The target is a conserved domain protein from Desulfovibrionaceae, possibly one domain of a longer chain. Its site spans several strands, the adjoining loops and one side of a helix.

Target sequence: MLNRASLEGDVEARLRRLPIGHCLDLRTFKRNRSVCFHRTGADAYGVVEKGFHEESWEGLSLDEALRLLRTLLRREFPRSTKVRCYTLSSPDAADVNRMGHGAGRFGIAR

The binder is an antibody Fv, starting from: VH: EVQLQQSGAELVRPGSSVKISCKGSGYTFTSYAMNWVKQRPGQGLEWIGQILPGFGSANYNGKFKGKATLTADKSSSTAYMQLSSLTSEDSAVYFCASLIPNINYYQEFWGQGTSVTVSS VL: DIVLTQSPASLTVSLGQRATISCRASESVLGTSYSLLHWYQQKPGQPPKLLIYRGSNLDSGIPARFSGSGSRTDFTLTINPVEADDVATYYCQQLYSRPYTFGGGTKLEIK

Structure prediction before any mutation:
Amino acid sequence: MLNRASLEGDVEARLRRLPIGHCLDLRTFKRNRSVCFHRTGADAYGVVEKGFHEESWEGLSLDEALRLLRTLLRREFPRSTKVRCYTLSSPDAADVNRMGHGAGRFGIAR
Amino acid sequence: EVQLQQSGAELVRPGSSVKISCKGSGYTFTSYAMNWVKQRPGQGLEWIGQILPGFGSANYNGKFKGKATLTADKSSSTAYMQLSSLTSEDSAVYFCASLIPNINYYQEFWGQGTSVTVSS
Amino acid sequence: DIVLTQSPASLTVSLGQRATISCRASESVLGTSYSLLHWYQQKPGQPPKLLIYRGSNLDSGIPARFSGSGSRTDFTLTINPVEADDVATYYCQQLYSRPYTFGGGTKLEIK
Repeated sequence: MLNRASLEGDVEARLRRLPIGHCLDLRTFKRNRSVCFHRTGADAYGVVEKGFHEESWEGLSLDEALRLLRTLLRREFPRSTKVRCYTLSSPDAADVNRMGHGAGRFGIAR
Repeated sequence: EVQLQQSGAELVRPGSSVKISCKGSGYTFTSYAMNWVKQRPGQGLEWIGQILPGFGSANYNGKFKGKATLTADKSSSTAYMQLSSLTSEDSAVYFCASLIPNINYYQEFWGQGTSVTVSS
Repeated sequence: DIVLTQSPASLTVSLGQRATISCRASESVLGTSYSLLHWYQQKPGQPPKLLIYRGSNLDSGIPARFSGSGSRTDFTLTINPVEADDVATYYCQQLYSRPYTFGGGTKLEIK
């Protein structure tokens, strides 16, 4: 569990060291809403939102992903004081961790 | 079912500007970066840059900064590239492409290409 | 910028023979477990067509006679056996870091 007050800094540090091909999956305590980051290149990230909204983004720089994070935390984690954080070796592992949400959006043809 | 439809060929004068379009359909336009690629006659491919339609932000190959300007209109699912201060070096076919680097899936779609001819 | 050097610039082979095309990167394009290097086929008047992604993965609908190998900086596209439909120019591209550069291309012709 990560503290909401320092979450943006904690996520930035984790995304910078995330191995290419791995994911950083943020979830609510109940695991029913999520924001998942997928590092796809040296400065390239995909993001999948599953919760009150279902959207995805591909090809973001780290800075763009962090700007998006601020928006998605307000939208999907409005009352969370702590956030679950998982480091996963693939986007498919992030989908398995979701409670009742659809498949991830890290590829169209999955 | 996914299509990237580009605007028609352009014949333009040196020193002018041209704006070409790429309309995406059959997929969520705002989810994927739109890339632009240049190909001069009988030559190879050059990556110009990409735009993220959901953000409106663009990343350029430094070689094309000041030459190309990338924009997108989310409401029409259309990406645009403007080329300025045209010279004969800008005569080429320009492709749009949705390129998605991904560990588990790789997906890409290419437009048919737009020919730009700069002629006096 | 990562420079991709393809060799040879052109290649002439007989039908049924093996064609081998090289792409060398100026820096490693290796992610954690795969390289972010892709191979394209392009015929005149057409956009590039993806053949191989991430070094060695055959794209859907591409014949098994195409294969990719290599890692980090040295990559090979192999066509075996070569068929008449394979007359085209072949490009490598890296998607490891921006700008996403291409190799200079290799023209394949049949005797």

Numbering is sequential along each chain. H: and L: mark the binder's heavy and light chains, and unprefixed residues belong to the target. All structures here are predictions, and outcomes come from scoring their interfaces, not from measurement.

The first design, L:R98I, is predicted to impair binding severely. In CDR-L3, L:Arg98 hydrogen-bonds to the backbones of Asp43 and Gly59. An isoleucine side chain cannot donate those bonds, which may be why the variant finds no reliable pose.

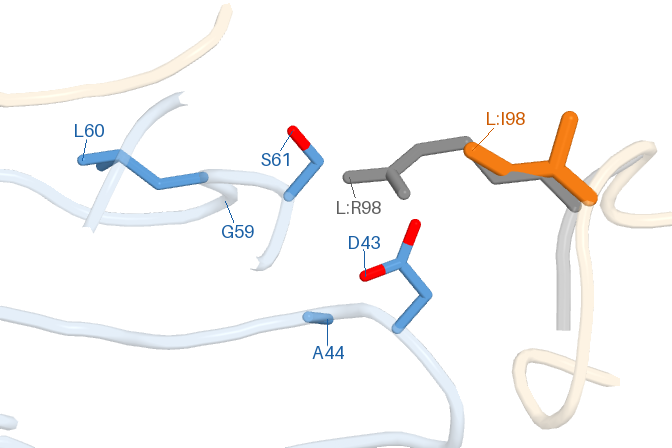
L:R98I overlaid on the earlier pose near Asp43 and Gly59, with the old side chain gray, the new one orange and target residues blue. In every panel, a dashed line is a polar contact in that particular model; the discussion ignores those that don't recur across predictions.

H:N102Q underperforms the starting design badly in silico. H:Asn102 in CDR-H3 only grazes His38, Thr40 and Phe106, yet lengthening it by one methylene leaves the placement of the Fv uncertain. Such light contacts do not explain the loss.

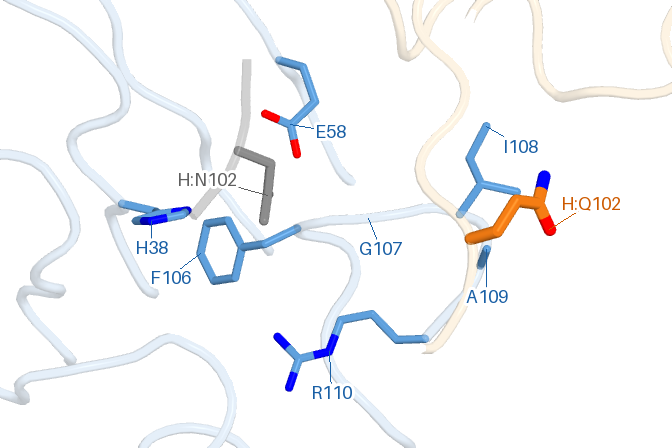
H:N102Q overlaid on the earlier pose near His38, Glu58 and Phe106.

With L:T32R, the design is far inferior by the score. L:Thr32 in CDR-L1 rests against Pro19 and hydrogen-bonds to the Ile20 backbone. No dependable pose emerges with arginine, suggesting that a short polar side chain suits this close approach.

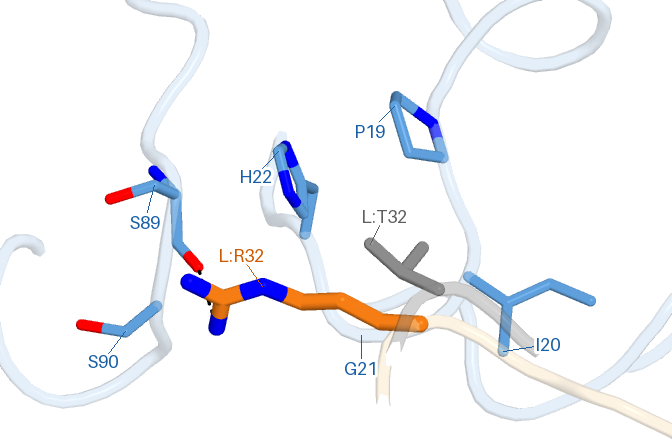
L:T32R beside Pro19, Ile20 and Gly21.

H:Y32Q/H:L52Y/H:S57Y/H:Y105W is predicted to impair binding greatly. It alters the packing of H:Tyr32 against Glu58 and Arg105, that of H:Leu52 against Gly59 and Leu60, and the hydrogen bond from H:Ser57 to Glu64. H:Tyr105 has no lasting contact to lose. Two new tyrosines may crowd CDR-H2, but the variant docks unreliably and no one swap can be blamed.

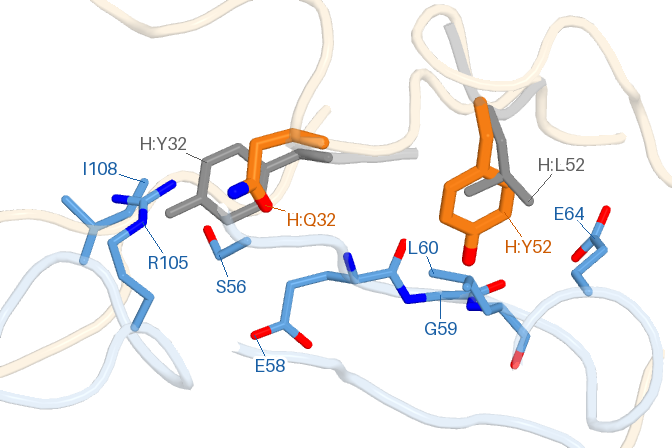
H:L52Y and H:Y32Q overlaid on the earlier pose near Glu58, Gly59, Leu60 and Arg105.

H:F109L also underperforms by a wide margin in silico. H:Phe109 just brushes Ile108, and leucine makes no consistent contact. That small difference hardly accounts for the drop, though the ring might support the base of CDR-H3.

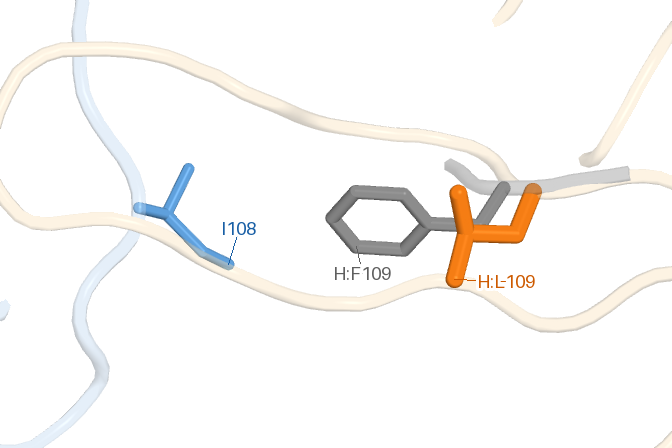
H:F109L near Ile108.

H:L52I/H:N104V/H:Y105V/H:Q107K is superior by the score and becomes the running best. H:Ile52 packs against Gly59 and Leu60 as leucine did. In CDR-H3, H:104 trades a faint contact with Arg110 for one with Asp92, H:105 stays clear of the target, and H:107 loses its glancing touch on Ile108. The pose shifts, and neither a contact nor a single swap clearly explains the gain.

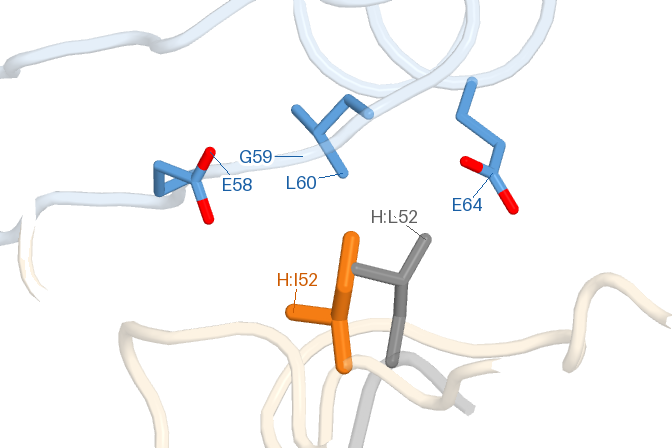
H:L52I beside Gly59, Leu60 and Glu64.

Against this running best, H:S57I/H:I103D/L:L36F/L:Y96M is predicted to impair binding sharply, and its pose is unresolved. Isoleucine cannot keep the H:Ser57 bond to Glu64, and aspartate brings charge where H:Ile103 lies against His38 and Pro91. L:Leu36 and L:Tyr96 both pack against Ile20, with the tyrosine also covering Ala42 and pairing with its backbone. Any of these changes could contribute.

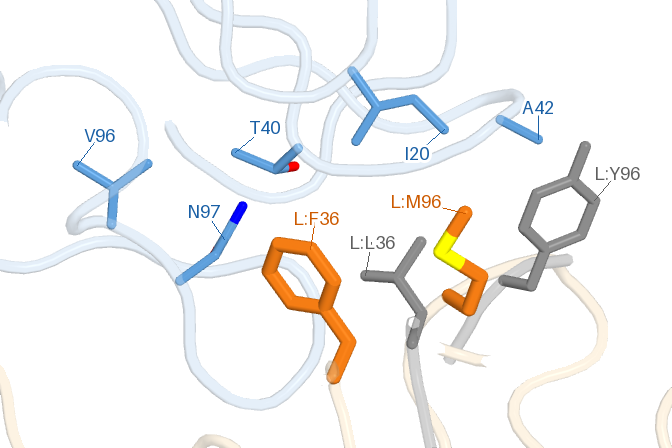
L:Y96M and L:L36F near Ile20, Thr40 and Ala42.

H:G54L outperforms the running best in silico and is carried forward. H:Gly54 in CDR-H2 scarcely reaches Trp57, whereas leucine packs against it, plausibly burying nonpolar surface that glycine leaves open. As the pose adjusts, H:Ile52 gains contact with Glu64 and H:Phe55 lets go of Leu60.

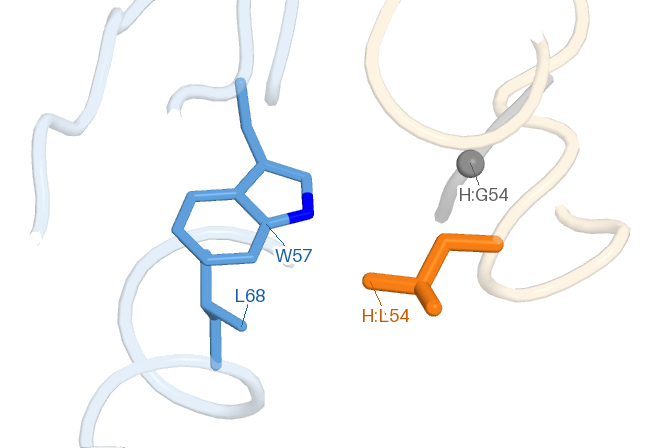
H:G54L beside Trp57 and Leu68.

H:F55P/H:S57Y/H:L99H/L:R98I is much inferior by the score and yields no trustworthy pose. It removes the H:Phe55 ring from the helix at Glu64, Arg67 and Leu68, along with the serine that bonds to Glu64. It also removes L:Arg98, which now adds a salt bridge with Asp43 to its backbone bonds. H:Leu99 makes no regular contact. L:R98I, damaging alone in the starting design, may be enough to explain this.

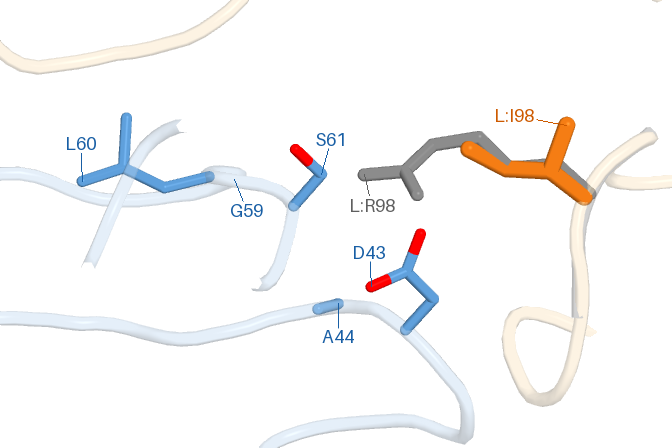
L:R98I overlaid on the earlier pose near Asp43, Gly59 and Leu60.

L:S97W leaves predicted binding essentially unchanged and is not kept. L:Ser97 in CDR-L3 skims Ala42, while tryptophan lies against both Ala42 and Asp43. There seems to be room here, but the extra contact earns nothing.

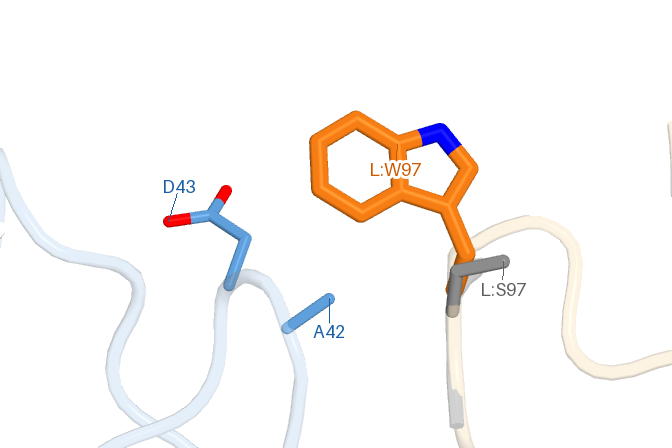
L:S97W beside Ala42 and Asp43.

In silico, L:T32F/L:L36R/L:R54F/L:Y96P underperforms heavily, with no settled pose. Phenylalanine lacks the hydroxyl that L:Thr32 offers the Ile20 backbone. Proline removes the L:Tyr96 ring from Ile20 and Ala42 and may distort the backbone pairing with Ala42. L:Leu36 only grazes Ile20, Thr40 and Gly41, as L:Arg54 does His38. The four effects cannot be separated.

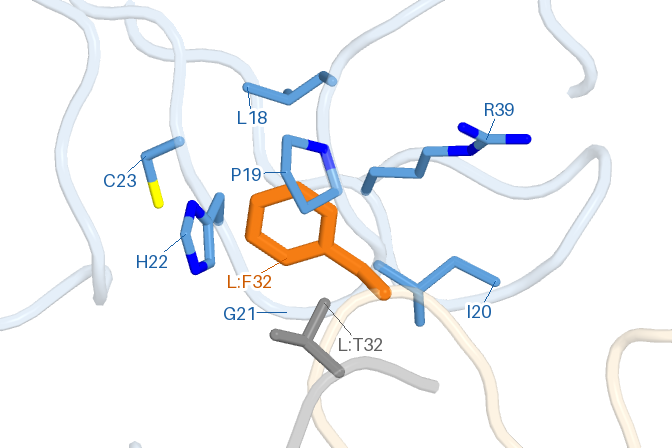
L:T32F overlaid on the earlier pose near Pro19, Ile20 and Gly21.

H:I52G/H:V104I/L:S97N/L:R98Y is inferior by the score. Glycine gives up the packing of H:Ile52 against Leu60 and Glu64, and tyrosine replaces the bonds of L:Arg98 with a slight touch on Asp43. H:Gln50 also loses its bond to the Gly59 backbone, and L:Tyr96 its packing against Ala42. These losses apparently outweigh the new packing of H:Ile104 against Ile108, L:Asn97 against Ala42 and H:Ser57 against Glu64.

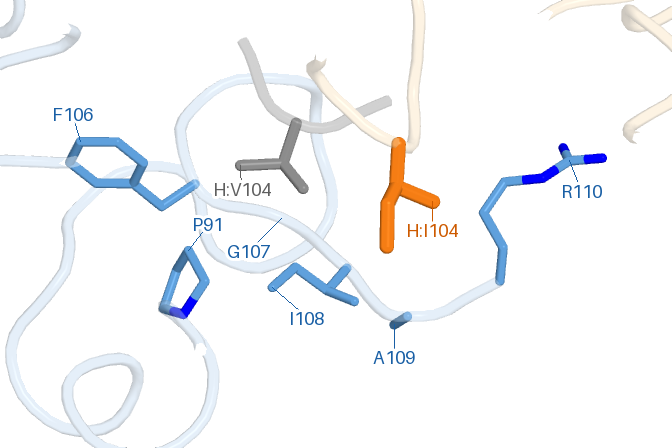
H:V104I near Pro91, Phe106 and Ile108.

H:S57V is predicted to impair binding strongly. The serine's hydrogen bond to Glu64 gives way to marginal contacts with Glu64 and Arg67, and the H:Gln50 bond to Gly59 disappears, although H:Ile52 gains packing there. Together with the tyrosine and isoleucine variants, this suggests that the position needs to be both small and polar.

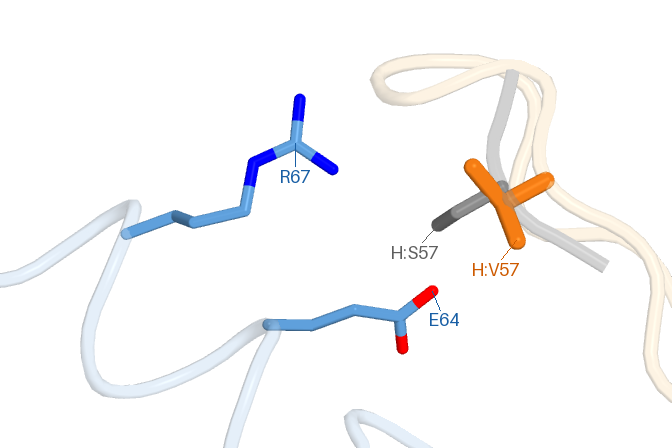
H:S57V beside Glu64 and Arg67.

H:T30L is level with the running best by the score and is set aside. H:Thr30 in CDR-H1 brushes Trp57, leucine makes no persistent contact, and H:Pro101 picks up packing against Glu58. The position appears peripheral.

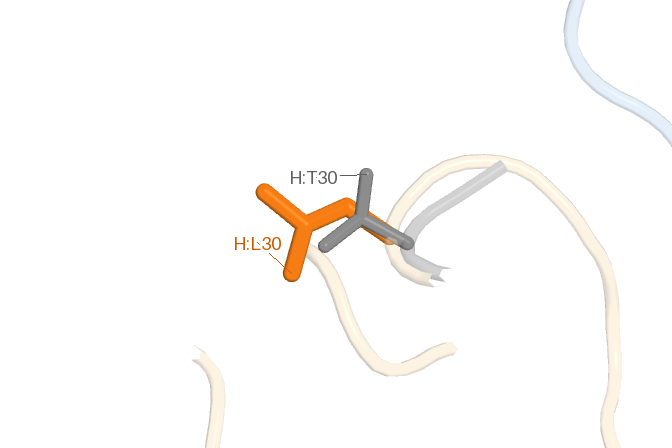
H:T30L, with no target residue close enough to be drawn.

H:I100T is predicted to improve binding and becomes the running best. H:Ile100 in CDR-H3 has no stable contact, and threonine only just reaches Glu58, so the benefit is probably indirect. In the shifted pose, H:Asn102 packs against Thr40 and hydrogen-bonds to Glu58, while H:Leu54 extends to Leu68. L:Thr32 loses its backbone-to-backbone bond with Ile20.

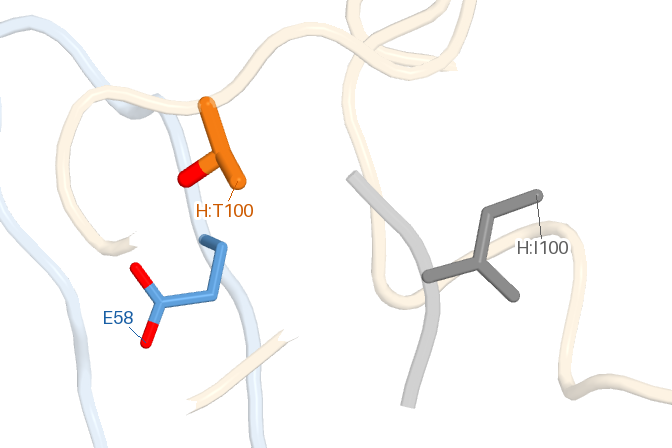
H:I100T near Glu58, with the old binder overlaid on the new pose.

The best design overall carries H:L52I/H:G54L/H:I100T/H:N104V/H:Y105V/H:Q107K. It is far superior to the start by the score, and its interface is predicted with confidence.

Final sequence: VH: EVQLQQSGAELVRPGSSVKISCKGSGYTFTSYAMNWVKQRPGQGLEWIGQIIPLFGSANYNGKFKGKATLTADKSSSTAYMQLSSLTSEDSAVYFCASLTPNIVVYKEFWGQGTSVTVSS VL: DIVLTQSPASLTVSLGQRATISCRASESVLGTSYSLLHWYQQKPGQPPKLLIYRGSNLDSGIPARFSGSGSRTDFTLTINPVEADDVATYYCQQLYSRPYTFGGGTKLEIK

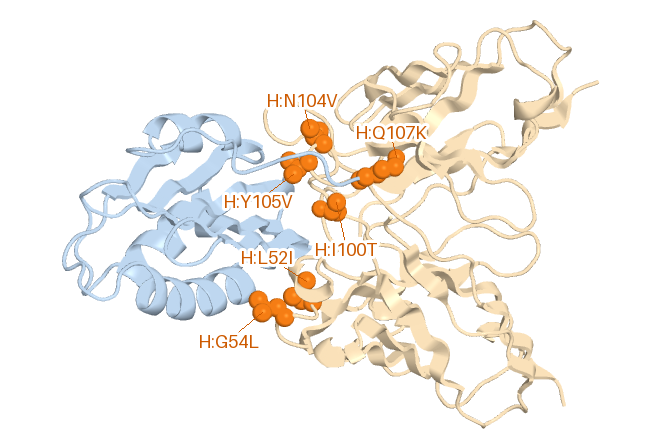
The final complex, with the target pale blue, the binder pale orange and side chains that differ from the start as orange spheres.

For this target, the predictions favor nonpolar CDR-H2 side chains over the patch formed by Trp57, Leu60 and the helix: isoleucine at H:52, leucine at H:54 and phenylalanine at H:55. Beside them, Glu64 calls for a small hydroxyl at H:57. The strand from Ser56 to Gly59 takes backbone hydrogen bonds from H:Ser31 and H:Gln50. Glu58 is surrounded by H:Tyr32, H:Tyr106 and the short amide of H:Asn102, with threonine preferred to isoleucine at nearby H:100.

On the light chain, the predictions favor a small polar L:Thr32 at Pro19 and Ile20, an aromatic L:Tyr96 over Ile20 and Ala42, and L:Arg98 to pair with Asp43 and bond to the target backbone. They argue against bulk at L:32 or H:57, losing the arginine at L:98, lengthening H:Asn102 and replacing H:Phe109 with leucine. Larger side chains at H:30 and L:97 are tolerated but bring no predicted gain.